The target is a DUF6894 family protein from Methylobacterium iners, possibly a single domain of it, and the binder is a nanobody. The site combines strand residues, one face of a helix and neighboring loops.

Target sequence: MSQRFYFDLEKGLQTIRDYKGVEARDRYEAINEATAVLEKMRKIGVLPRNEEGWLLSIKDTSRVTLIRLPVMPRVPATA

Starting nanobody: DVQLVESGGGVVQPGGSLRLSCVASGYPVLNFVIGWYRQAPGKEREKVAHISFSGNTKYADSAKGRFTISRDESKNTVYLQMNSLRPEDTAAYYCRAEDLFRDESYWGQGTLVTVSS

Numbering runs sequentially along each chain rather than following an antibody scheme. All structures are modeled, and the effects on binding are estimates that no experiment has tested.

The first design combines E98M and F101H in CDR3, and its predicted affinity is much lower than that of the start. Binder Glu98 originally forms a salt bridge with target Lys40, while binder Phe101 rests against target Phe7, Leu9, Asp18 and Leu56. The variant cannot be placed reliably on the target. Removing the charge and putting a polar ring among mostly hydrophobic residues could both contribute.

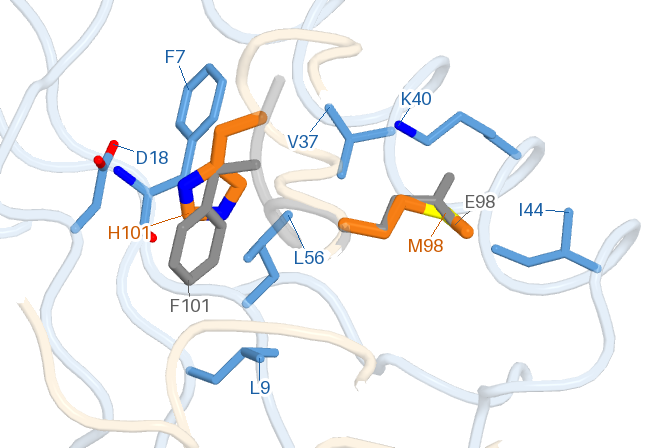
E98M and F101H are laid onto the earlier pose near target Phe7, Leu9, Lys40 and Leu56, with old side chains gray, new ones orange and target residues blue. The close-ups each come from a single predicted structure, whose polar contacts are dashed; the text follows the consensus of the predictions, so the two can differ.

N56F, in CDR2, is superior by the score and becomes the running best. The asparagine touches target Pro48 and hydrogen-bonds to the Leu47 backbone, whereas the phenylalanine lies along the loop from Gly45 to Pro48. Binder His50 and Lys58 also gain backbone hydrogen bonds nearby. Broader coverage of this nonpolar loop appears to outweigh the lost bond.

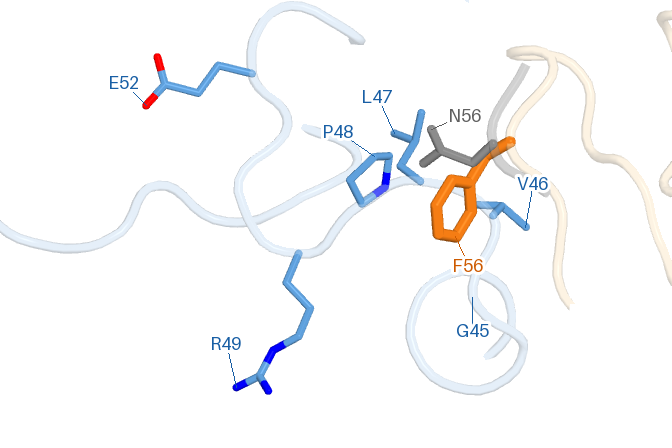
N56F is shown beside target Gly45, Val46, Leu47 and Pro48.

Replacing two CDR3 residues with phenylalanine, L100F and R102F, is predicted to be very harmful. In the running best, Leu100 contacts Met41 and Ile44 of the target helix. Binder Arg102 forms a salt bridge with target Asp18, leans on Lys20 and hydrogen-bonds to the Gly21 backbone. Phenylalanine can supply neither polar interaction, but with no dependable pose the loss cannot be assigned to either replacement.

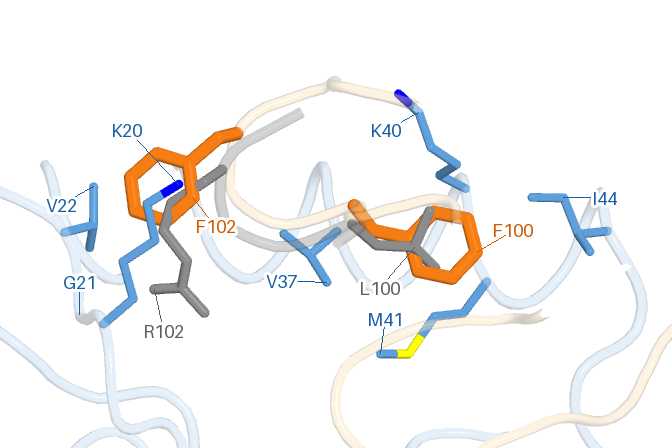
L100F and R102F appear with target Lys20, Gly21, Met41 and Ile44.

With H50Y in CDR2, predicted affinity is lower. The histidine touches target Ile44 and hydrogen-bonds to the Gly45 backbone. Tyrosine bonds to the backbone of both, but the packing on Ile44 disappears, as does the bond from binder Lys58 to that residue. The new bond may therefore merely replace an existing one.

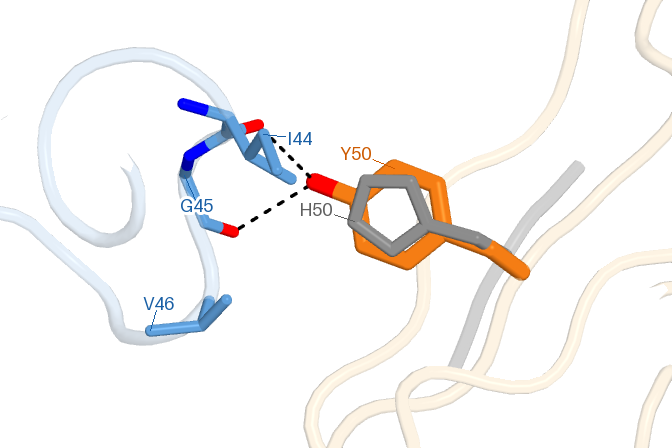
H50Y is drawn next to target Ile44, Gly45 and Val46.

The conservative replacement R102K is far inferior by the score. Lysine preserves the salt bridge with target Asp18 and lies against Lys20, Gly21 and Val22, but lacks arginine's hydrogen bond to the Gly21 backbone. Positive charge alone seems insufficient, perhaps because the branched guanidinium group can serve both partners at once.

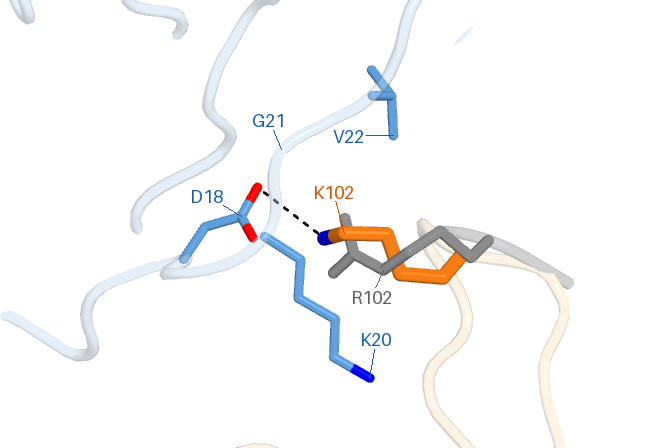
R102K is shown among target Asp18, Lys20, Gly21 and Val22.

S52D, in CDR2, is predicted to be harmful. The serine touches target Val46 and hydrogen-bonds to its backbone; aspartate keeps the touch but bonds to the Leu47 backbone instead. Binder His50, Ser54 and Phe56 each lose a contact, suggesting that a larger, charged group unsettles the fit against this nonpolar loop.

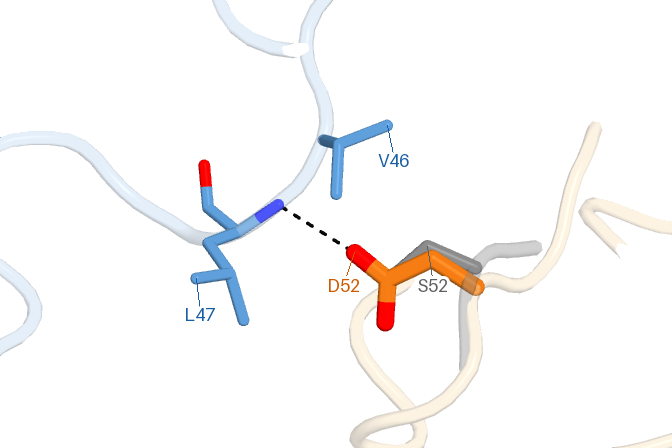
S52D appears beside target Val46 and Leu47.

Predicted affinity falls sharply with R102H. Histidine retains the contact with target Lys20 and the bond to the Gly21 backbone, but the salt bridge with Asp18 becomes an ordinary hydrogen bond. Together with the lysine result, this suggests that the position needs both charge and backbone bonding.

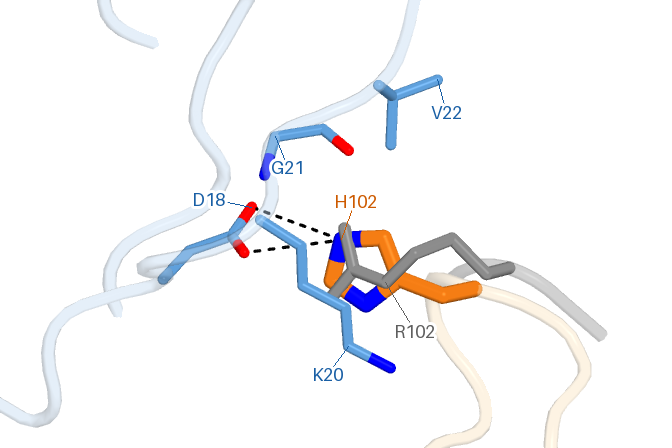
R102H is drawn with target Asp18, Lys20, Gly21 and Val22.

The design carrying D99H in CDR3 is inferior by the score. The aspartate only grazes target Lys20, and the histidine makes a backbone hydrogen bond with Lys40. Meanwhile, binder Tyr27 loses its packing on Lys20 and Phe53 its packing on Met41. These shifts, or the removal of a negative charge near a lysine, may account for the decline.

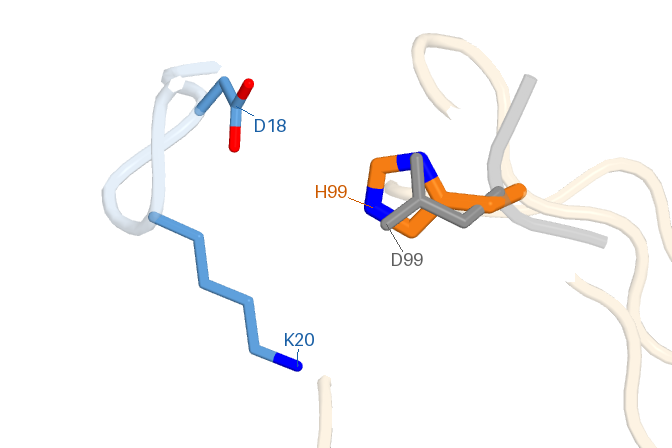
D99H is shown near target Asp18 and Lys20.

S52A is predicted to be helpful, and it joins N56F in the running best. Alanine still touches target Val46 while giving up serine's backbone hydrogen bond, and no new contact explains the gain. Given the aspartate result, a small nonpolar side chain plausibly fits here without the cost of burying a polar group.

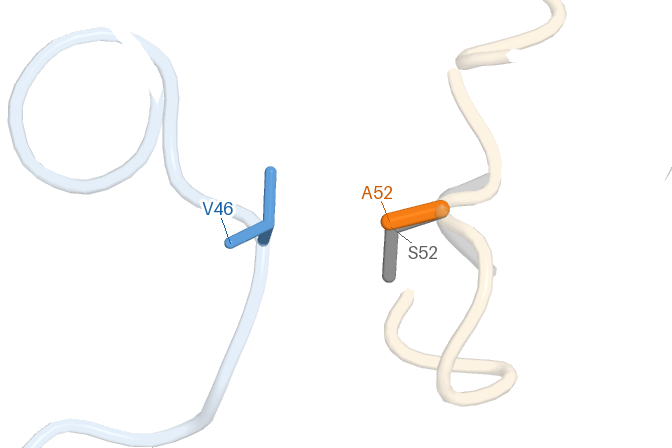
S52A appears against target Val46.

For D99S, predicted affinity is much lower. In the model of the updated running best, Asp99 forms a salt bridge with target Lys20. Serine loses this and, like histidine, makes a backbone hydrogen bond with Lys40, while binder Phe53 again leaves Met41. The aspartate may help position CDR3, although its salt bridge varies between models.

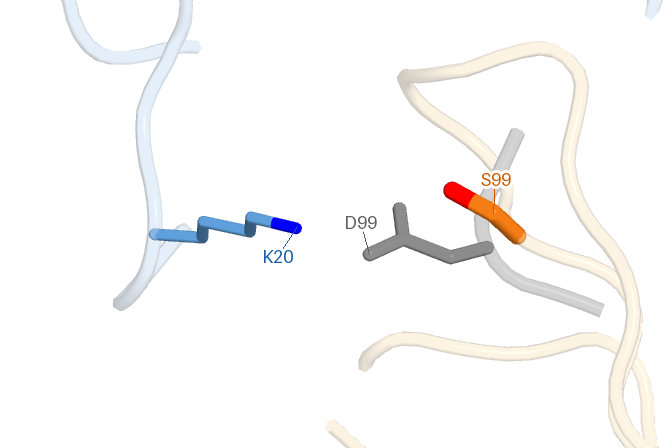
D99S is drawn near target Lys20.

Pairing L30I in CDR1 with H50Y gives a design that is superior by the score, and both replacements are carried forward. Isoleucine contacts target Ile16 as leucine did. Tyrosine keeps histidine's bond to the target Gly45 backbone and adds both a backbone bond and packing at Ile44. Because H50Y alone scored lower before Ala52 was present, the gain could reflect L30I, the changed surroundings or the combination.

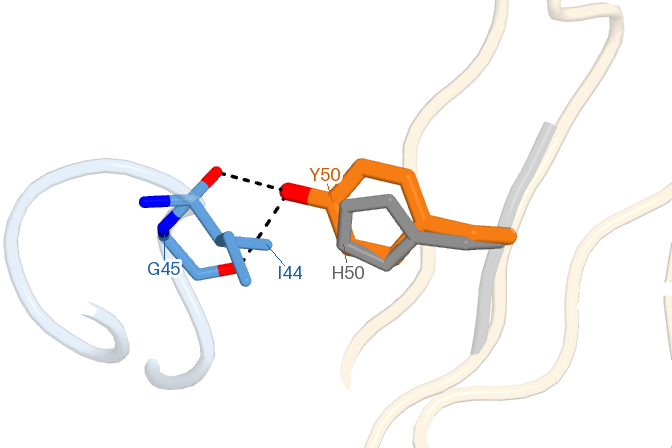
H50Y is shown with target Ile44 and Gly45.

F53L, in CDR2, is predicted to be strongly harmful. The phenylalanine occupies a hydrophobic patch formed by target Leu9, Ile16, Met41, Val46, Leu47 and Trp54, of which leucine reaches only Leu9. Binder Tyr27 also loses its hydrogen bonds to the target loop from Asp18 to Lys20. Leucine is probably too small to fill the space.

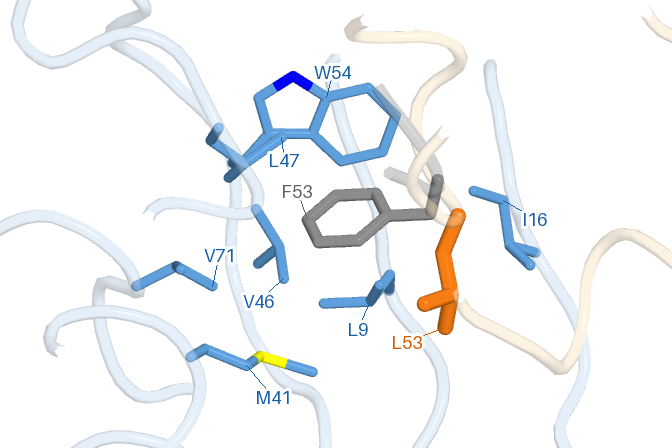
F53L appears among target Leu9, Ile16, Met41, Val46, Leu47 and Trp54.

Predicted affinity is also lower with F53Y, though by a smaller margin. Tyrosine keeps contact with target Leu9, Met41 and Val46 but loses Ile16, Leu47 and Trp54. The ring seems to preserve part of the fit, while its hydroxyl may be poorly accommodated in nonpolar surroundings.

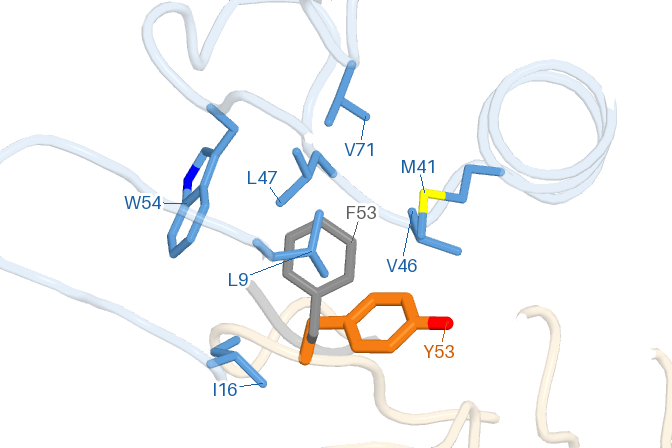
F53Y is drawn with target Leu9, Ile16, Met41, Val46, Leu47 and Trp54.

Together, S54K in CDR2 and D99Y are far inferior by the score. Lysine touches target Trp54 as serine does, but drops the hydrogen bond to the Val46 backbone. Unlike the aspartate, which here only brushes target Lys20, tyrosine contacts Asp18, Lys20, Gly21 and Val22. Binder Tyr27 loses its bonds to that same loop, so the new contacts may come at the expense of established ones. Neither replacement is isolated.

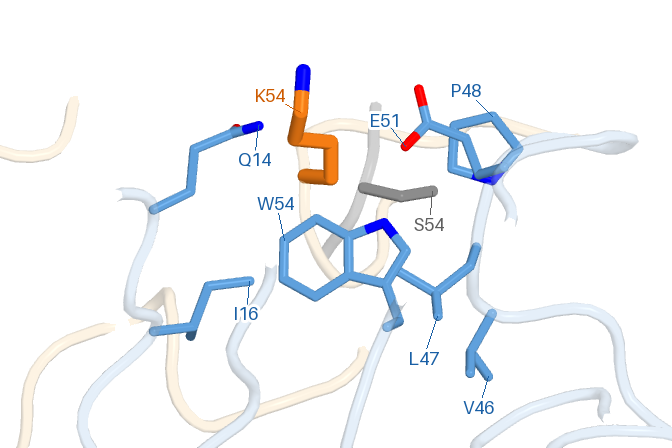
S54K is shown near target Val46, Pro48 and Trp54.

The combination of S54R and L100Q is predicted to be very harmful. It replaces the small serine bonded to target Val46 with a long cation, and the leucine against target Met41 and Ile44 with a polar amide. The model yields no trustworthy arrangement, and either change could be responsible.

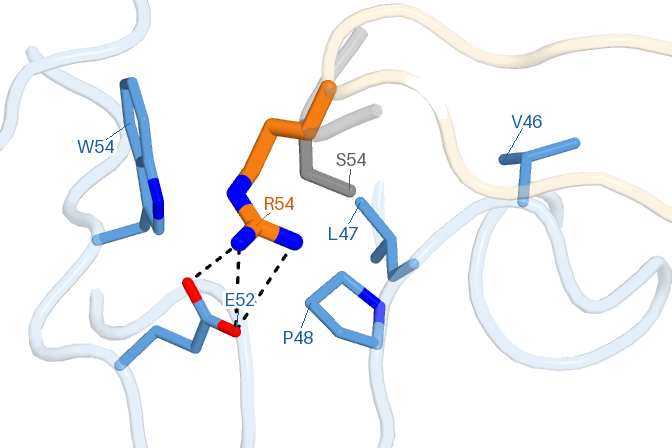
S54R appears beside target Val46, Pro48 and Trp54.

With Y27R in CDR1 and L100R, predicted affinity is much lower. Binder Tyr27 hydrogen-bonds to target Asp18 and the backbone of Tyr19 and Lys20, and packs against the latter two. Arginine gives all this up and brings a like charge close to Lys20. Binder Arg100 still touches target Met41 but loses leucine's contact with Ile44 and backbone bond with Lys40. Lost contacts and repulsion probably contribute, in unknown shares.

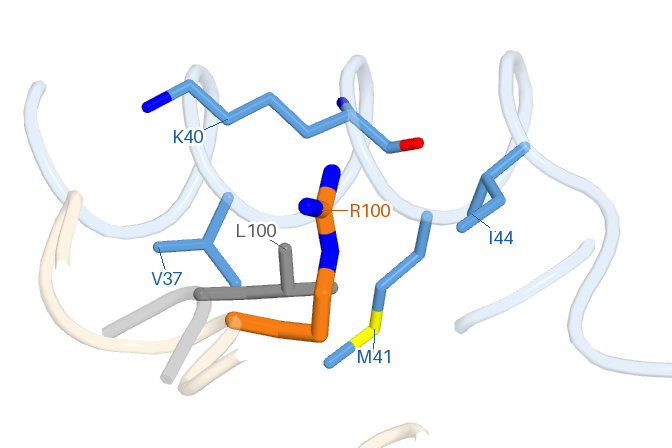
L100R is drawn with target Val37, Lys40, Met41 and Ile44.

The best design overall carries L30I, H50Y, S52A and N56F. Its interface is modeled with confidence, and its predicted affinity is much higher than that of the start.

Final nanobody: DVQLVESGGGVVQPGGSLRLSCVASGYPVINFVIGWYRQAPGKEREKVAYIAFSGFTKYADSAKGRFTISRDESKNTVYLQMNSLRPEDTAAYYCRAEDLFRDESYWGQGTLVTVSS

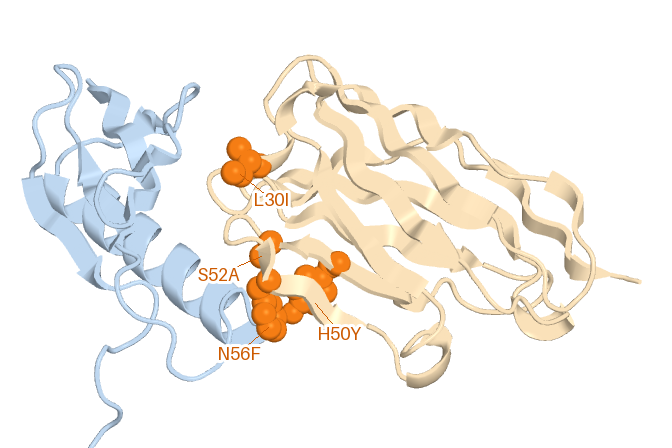
The final complex shows the target in pale blue and the binder in pale orange, with side chains that differ from the start as orange spheres.

The predictions favor a binder that covers the target's hydrophobic surface with Phe53, Leu100 and Phe101, the evidence being most direct for Phe53. Along target residues Ile44 to Pro48, they favor an aromatic ring at binder position 56 and a small nonpolar residue at 52. Ser54 retains a backbone bond there, while Tyr50 is supported only alongside Ile30 and Ala52. At the polar loop from target Asp18 to Gly21, they favor binder Arg102 for its charge and hydrogen bonding, with Asp99 and Tyr27 retained. They disfavor a smaller or more polar residue at 53, an acid at 52, and even conservative substitutes for Arg102. Long cations at 27, 54 and 100 also fare poorly, although these were examined only in paired replacements.